Biochemist: The target is a PadR family transcriptional regulator from Paludibaculum: MPPQNSAQTALDLLILTLLDRRGPLHGYAIANFIEDLSDEALKVEEGSLYPALHRMEEKGWVAAEWTITGSKRRARQYSITHGGQSQLSAETQRWAGFSLGVARVLQQA

The starting antibody Fv, numbered sequentially along each chain, is: VH: QVQLKESGPDLVQPSQTLSLTCTVSGFESTIYNDHWVRQPPGKGLEWVGTLHYDGDTDYNSALKSRLSISRDTSKNQVFLKLSSLETEDTAMYYCTREEFDEDDDATTTYWGQGTSVTVSS VL: DIQMTQTTSSLSASLGDRVTFSCRASQDVRYAVNWYQQKPDGTVKLLIFYASMLQSGVPSRFSGSGSGTDYSLTIANLEQEDFATYFCQQDYKIPMTFGSGTKLEIK

Folding the sequences together gives this model.
Amino acid sequence: MPPQNSAQTALDLLILTLLDRRGPLHGYAIANFIEDLSDEALKVEEGSLYPALHRMEEKGWVAAEWTITGSKRRARQYSITHGGQSQLSAETQRWAGFSLGVARVLQQA
Amino acid sequence: QVQLKESGPDLVQPSQTLSLTCTVSGFESTIYNDHWVRQPPGKGLEWVGTLHYDGDTDYNSALKSRLSISRDTSKNQVFLKLSSLETEDTAMYYCTREEFDEDDDATTTYWGQGTSVTVSS
Amino acid sequence: DIQMTQTTSSLSASLGDRVTFSCRASQDVRYAVNWYQQKPDGTVKLLIFYASMLQSGVPSRFSGSGSGTDYSLTIANLEQEDFATYFCQQDYKIPMTFGSGTKLEIK
Repeated sequence: MPPQNSAQTALDLLILTLLDRRGPLHGYAIANFIEDLSDEALKVEEGSLYPALHRMEEKGWVAAEWTITGSKRRARQYSITHGGQSQLSAETQRWAGFSLGVARVLQQA
Repeated sequence: QVQLKESGPDLVQPSQTLSLTCTVSGFESTIYNDHWVRQPPGKGLEWVGTLHYDGDTDYNSALKSRLSISRDTSKNQVFLKLSSLETEDTAMYYCTREEFDEDDDATTTYWGQGTSVTVSS
Repeated sequence: DIQMTQTTSSLSASLGDRVTFSCRASQDVRYAVNWYQQKPDGTVKLLIFYASMLQSGVPSRFSGSGSGTDYSLTIANLEQEDFATYFCQQDYKIPMTFGSGTKLEIK
């Protein structure tokens, strides 16, 4: 559980969780859901969001396709893959371990 | 750095045709939409119309019969023509360009400085 | 057509304050809300798109939030350059429509 990738790991976990639970979503909908569900505690910026989505697509964890919105705007819709579901399980376990480790240090420091 | 500049006459008479040009500089993308938006004095913003990246158009229904929006991609220009002018067409006219990323739905929107048009006899 | 309502026509606030602008859509717009700043000289700038996304070059003291029919723009730590009128706009359905605007006056 190296802390160097903790912020990236958290974002990956949140994206995969949303796609697993909510089905396919557009990128900006993912960002808005994270903000809404966290009661505005978490803010996902474009500069973090799209690099994460592209990396996850390259790794085969999400798939993307173009759709057309009601305002005739192109939008890229993301869905979780089988590989993404496996990664979600692994990241959930790692996060649980990381969270427990942080709690132990804060308790014993 | 992307800049949009509207140009055209600042004073026109009723029943004439308004012709505005939006000149775009510093722009390199090929996937974009162009919009015209206007603001009558002391009032809010009103959408005039959109020329989409695929060449399709959508016009404000109140203006549709008098309105034409087109572009010259080789000169990076967007045009507004509004015929049969009325004094109610007096407004600040803005062009905007909405740029799309080729690989995701990230967008960037640029606004012109606006040009003032007065329709008066 | 989708109506965008900004019921407050003007706000007064001091430098350093936090101010929030409200906007209500006549139907669910699924986060497709933009926020614009219009300076007194008439120049217009996009601040926030798709409810919460910060446009490139816009200071981080600006933020947007909301869902369904209710959306807001927040400016933290007001600066003198923030003296302007703020408009919301829906991009969910054609025709594109704007709120009437809220003018921010700095004391």

Structural biologist: All structures and outcomes here come from comparing computed models, not from measurements.

Biochemist: What does VH D103G + VL Y92R do?

Structural biologist: The starting design has no reliable placement on the target, so the original contacts of these CDR-H3 and CDR-L3 residues are unknown. The predicted effect is negative. The candidate's placement is also uncertain, leaving no structural explanation.

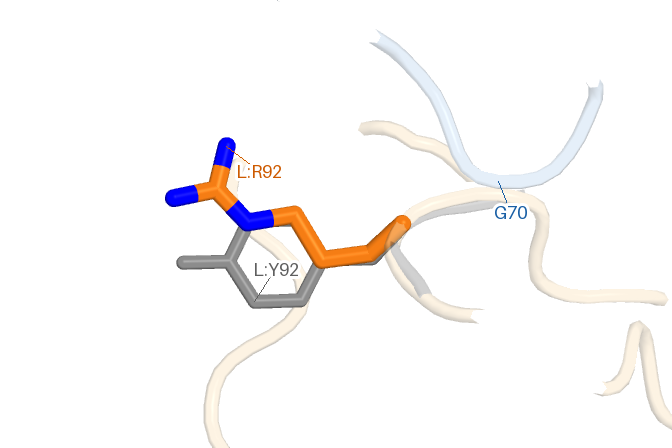
VL Y92R near target G70, with the old binder overlaid on the new pose: old side chain gray, new orange, target blue. These views use one predicted model apiece and draw its polar contacts as dashes; only those that persist from model to model count as bonds in the text.

Biochemist: And VH Y53W + VH D104E + VL A51I?

Structural biologist: These enlarge side chains in CDR-H2, CDR-H3 and CDR-L2. The candidate scores below the start, with no trustworthy contacts to show why.

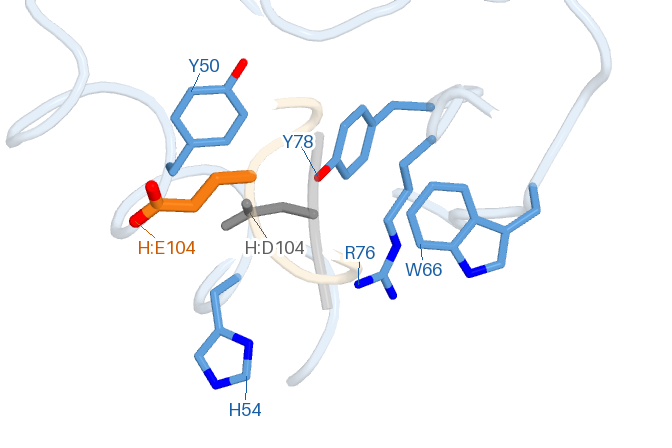
VH D104E with target Y50, H54, W66, R76 and Y78.

Biochemist: What about VH T107F + VL Y50M + VL S52L?

Structural biologist: Hydroxyl-bearing residues in CDR-H3 and CDR-L2 become nonpolar. This is computed to be unfavorable, and the binding mode stays unresolved.

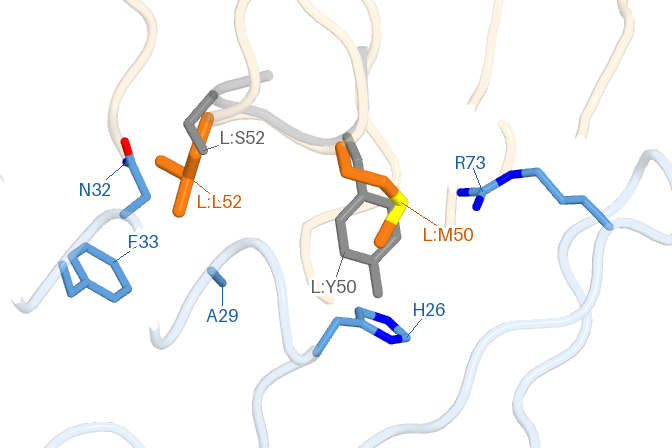
VL Y50M + VL S52L near target H26, A29, N32, F33 and R73, old binder overlaid.

Biochemist: How does VH F100E + VH D104I + VL Y50D fare?

Structural biologist: Two aromatics become acids, and an acid becomes hydrophobic. It is a predicted loss, again without a dependable structure to interpret.

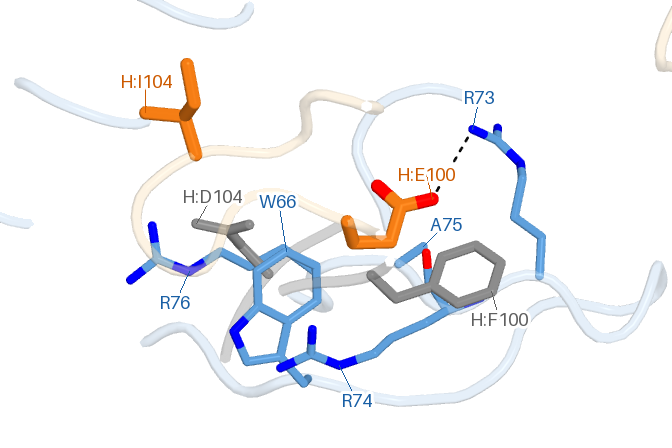
VH F100E + VH D104I near target W66 and R73 to R76, old binder overlaid.

Biochemist: And VL Y50L + VL D91Y?

Structural biologist: CDR-L2 gives up a ring, while CDR-L3 trades an acid for one. The candidate scores below the start, which remains the running best. Its position on the target is too uncertain to suggest a cause.

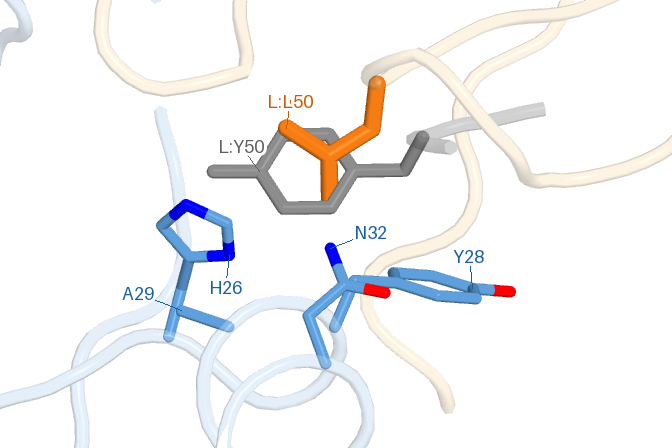
VL Y50L with target H26, Y28, A29 and N32.

Biochemist: What happens with VL S52R + VL M53R?

Structural biologist: Neighboring neutral CDR-L2 residues, with no known partners, become positive. The predicted gain is large, and this becomes the running best.

The complex now has a defined arrangement. VL R52 lies against target N32 and forms salt bridges with target E35, D36 and E40, despite the nearby positive target K43. VL R53 rests on target Y28, pairs with target E35, and hydrogen-bonds to target N32 and the V44 backbone. Matching this acidic patch with long, positive side chains probably anchors the antibody, though neither mutation is tested alone.

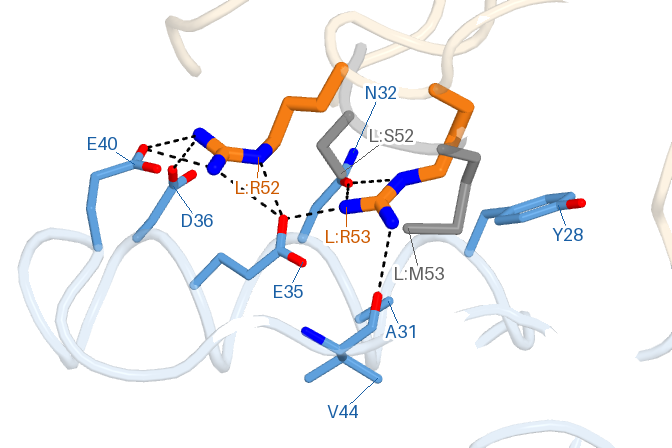
VL S52R + VL M53R with target Y28, N32, E35, D36, E40 and V44.

Biochemist: What about VH F100N + VH D104T + VL K93D?

Structural biologist: VH F100 sits against target R73, VH D104 against target Y50, and VL K93 grazes target G70 and S71. The modelled interaction gets stronger, so all three carry forward.

VH N100 only brushes target R73 and R74, while the other two positions keep their contacts. Nearby, VH T107 gains a hydrogen bond to target R73, and VH D105 leaves target A75 while its backbone bonds to target Y50. Removing the ring may let CDR-H3 settle into these polar contacts, but the credit belongs to the set.

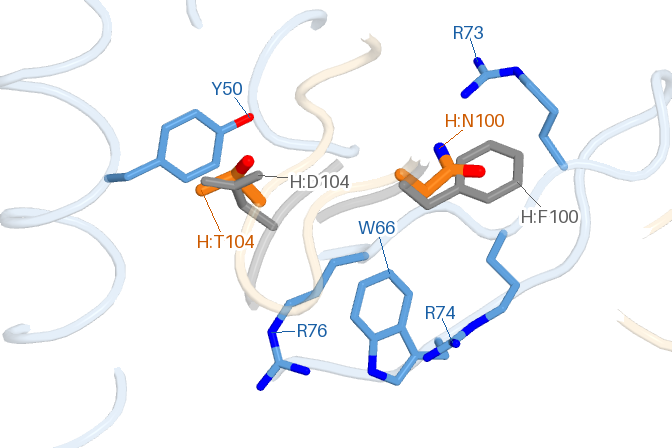
VH D104T + VH F100N with target Y50, W66, R73, R74 and R76.

Biochemist: And VH D101E + VH E102R + VL Y31K?

Structural biologist: Both VH residues skim target W66. VL Y31, in CDR-L1, lies across target helix residues N32, F33 and D36, hydrogen-bonding to the aspartate. The predicted effect is strongly negative.

VL K31 forms salt bridges with target D36 and E40 but loses the ring's packing. VH E101 has no stable partner, and VH R102 still skims target W66. Contacts shift elsewhere too, including the loss of VH D58's salt bridge to target K72. Charge pairing may be a poor substitute for the tyrosine's fit, although the CDR-H3 charge reversal could also cost.

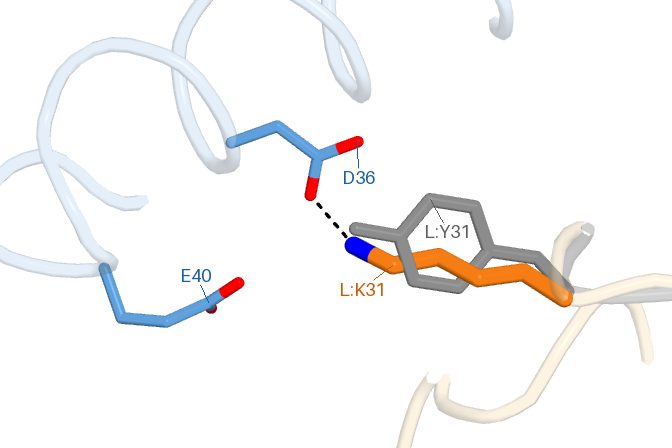
VL Y31K with target D36 and E40, old binder overlaid.

Biochemist: What does VH Y53F + VH D103E do?

Structural biologist: VH Y53 leans on target R74, and VH D103 just reaches target Y50. The prediction is essentially unchanged, so neither is kept. VH F53 adds packing against target I68, while VH E103 only grazes target Y50 and H54. The tyrosine hydroxyl seems dispensable here.

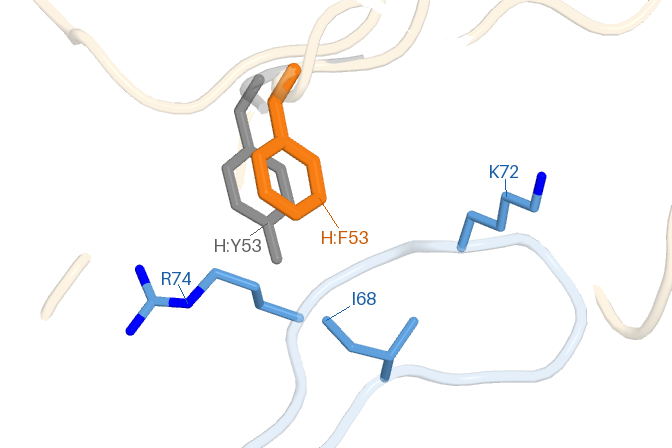
VH Y53F with target I68, K72 and R74.

Biochemist: And VH Y53F + VH D103E + VL I94L?

Structural biologist: This adds a mutation at VL I94, which contacts target loop residues S71 and K72. The candidate scores level with the running best and is set aside. Leucine keeps both contacts, suggesting either aliphatic shape fits.

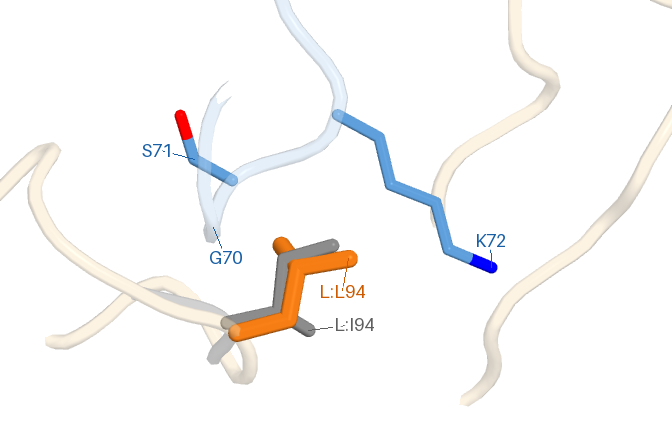
VL I94L with target G70, S71 and K72.

Biochemist: How about VH D103I + VL Y31L + VL D93S?

Structural biologist: Both aspartates make only glancing contact, whereas VL Y31 covers target N32, F33 and D36. The modelled interaction gets much weaker, and the antibody can no longer be placed reliably. Losing the tyrosine's ring and hydrogen bond is a plausible cause, though not an isolated one.

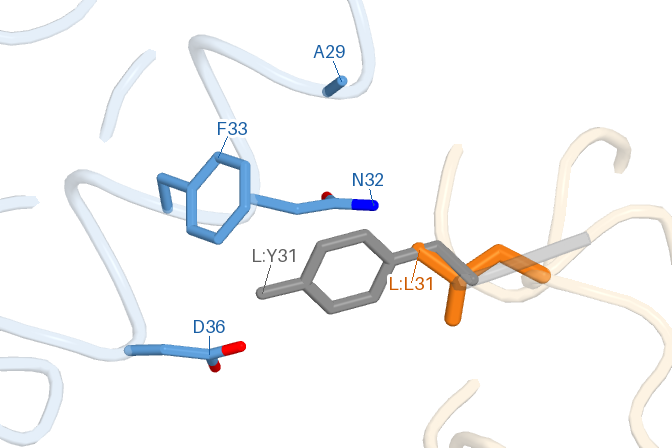
VL Y31L with target A29, N32, F33 and D36.

Biochemist: What happens with VH E98W + VL Y31T?

Structural biologist: VH E98 lies against target R73 in a salt bridge, and VL Y31 holds its place on the helix. The predicted loss is large.

VH W98 contacts target S71 instead, and VL T31 reaches only target N32, with a hydrogen bond. Among other shifts, VL D91 loses its backbone bond to target S71. Either mutation could be responsible, but every candidate replacing VL Y31 falls far behind, which suggests the tyrosine matters.

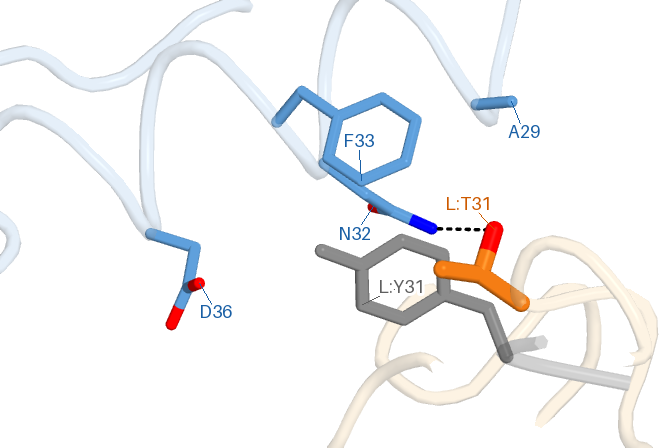
VL Y31T with target A29, N32, F33 and D36.

Biochemist: And VH H52A + VH E98Q + VH D103E?

Structural biologist: VH H52 touches target K72, VH E98 pairs with target R73, and VH D103 brushes target Y50. The combination is computed to be favorable and becomes the running best.

VH A52 and VH E103 keep those contacts. VH Q98 gives up the salt bridge but stays against target R73 and hydrogen-bonds to target S71. VH N33 now bonds to the backbone of target S71 and K72, and VH H35 meets target S71. A smaller residue and a neutral amide may seat this target loop better, outweighing the loss of VH D58's salt bridge to target K72 and VH D105's hydrogen bonds to target G27 and Y50.

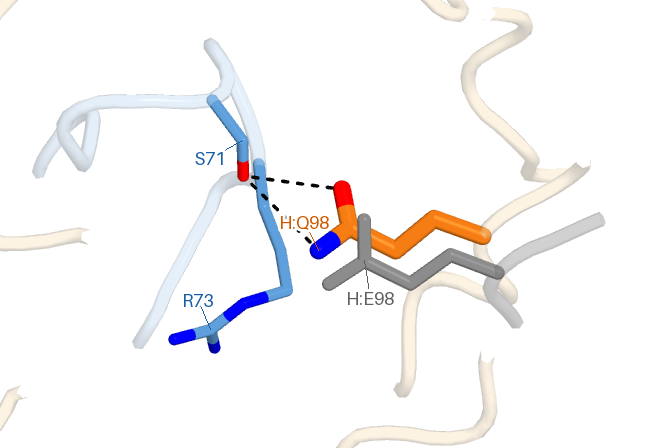
VH E98Q with target S71 and R73.

Biochemist: What about VH Q98R + VL I94L?

Structural biologist: VH Q98 engages target S71 and R73, and VL I94 now rests on target G70 and K72. The candidate scores below the running best.

VH R98 still bonds to target S71 but brings positive charge close to target R73. Leucine preserves its contacts and is tolerated in an earlier candidate, so repulsion is the likelier cause, despite new hydrogen bonds from VH Y53 and VH D105.

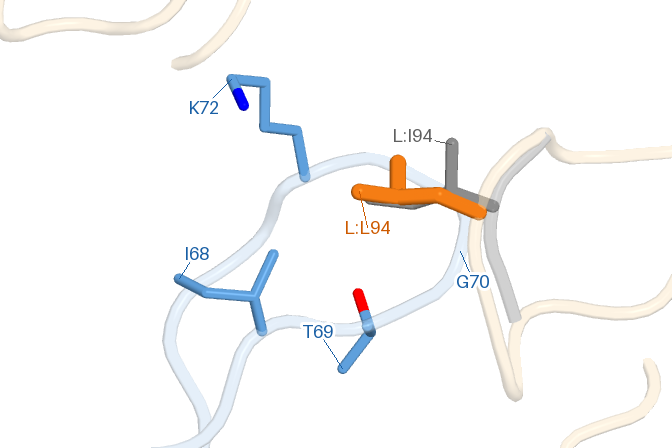
VL I94L with target I68, T69, G70 and K72.

Biochemist: And VH E99D + VL R53Q?

Structural biologist: VH E99 has no consistent partner, while VL R53 engages target Y28, N32, E35 and V44. The predicted effect is about neutral, and the running best stands.

VH D99 remains unengaged, and VL Q53 keeps only the packing against target Y28. VL R52 gains a hydrogen bond to target N32 but loses its bridge to target E40, and VL Y50 picks up target A29. These adjustments may compensate, hinting that one arginine can hold the acidic patch.

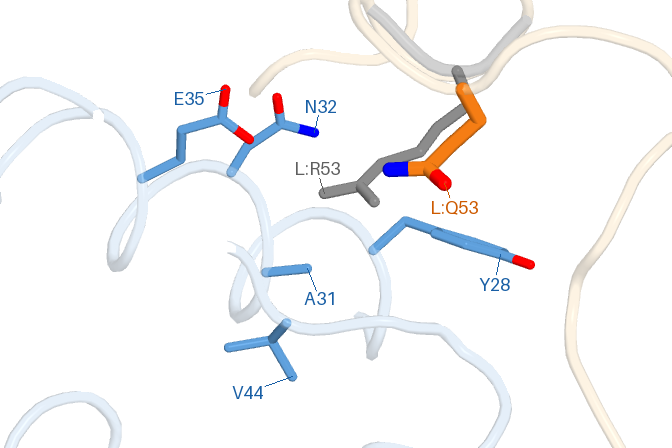
VL R53Q with target Y28, A31, N32, E35 and V44.

Biochemist: Which design comes out best overall?

Structural biologist: The one carrying H52A + E98Q + F100N + D103E + D104T in VH and S52R + M53R + K93D in VL. It scores far above the start, with a confidently predicted interface.

Its sequence is: VH: QVQLKESGPDLVQPSQTLSLTCTVSGFESTIYNDHWVRQPPGKGLEWVGTLAYDGDTDYNSALKSRLSISRDTSKNQVFLKLSSLETEDTAMYYCTRQENDEETDATTTYWGQGTSVTVSS VL: DIQMTQTTSSLSASLGDRVTFSCRASQDVRYAVNWYQQKPDGTVKLLIFYARRLQSGVPSRFSGSGSGTDYSLTIANLEQEDFATYFCQQDYDIPMTFGSGTKLEIK

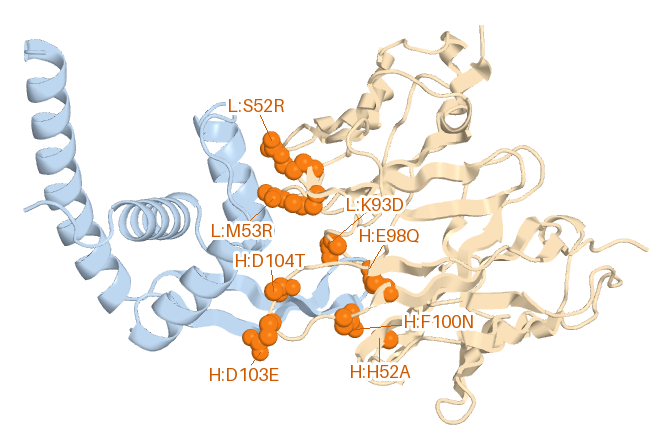
The whole final complex, target pale blue and binder pale orange, with side chains that differ from the start as orange spheres.

Biochemist: So what does this target want from a binder?

Structural biologist: The predictions favor positive charge in CDR-L2 facing target E35, D36 and E40, with arginine at VL 52 and either arginine or glutamine at VL 53 against target Y28. They also favor tyrosine at VL 31, lying along the helix and bonding to target D36.

Around target G70 to R73, they favor modest size and hydrogen bonding: alanine at VH 52 and neutral amides at VH 98 and 100, each introduced alongside other mutations. VH N33 bonds to that loop's backbone, while VH D56 and VL D91 pair with target K72 and R73, respectively. VH 53 accepts tyrosine or phenylalanine, and VL 94 isoleucine or leucine.

They argue against replacing VL Y31, putting arginine at VH 98 beside target R73, or assuming that a new salt bridge repays lost packing.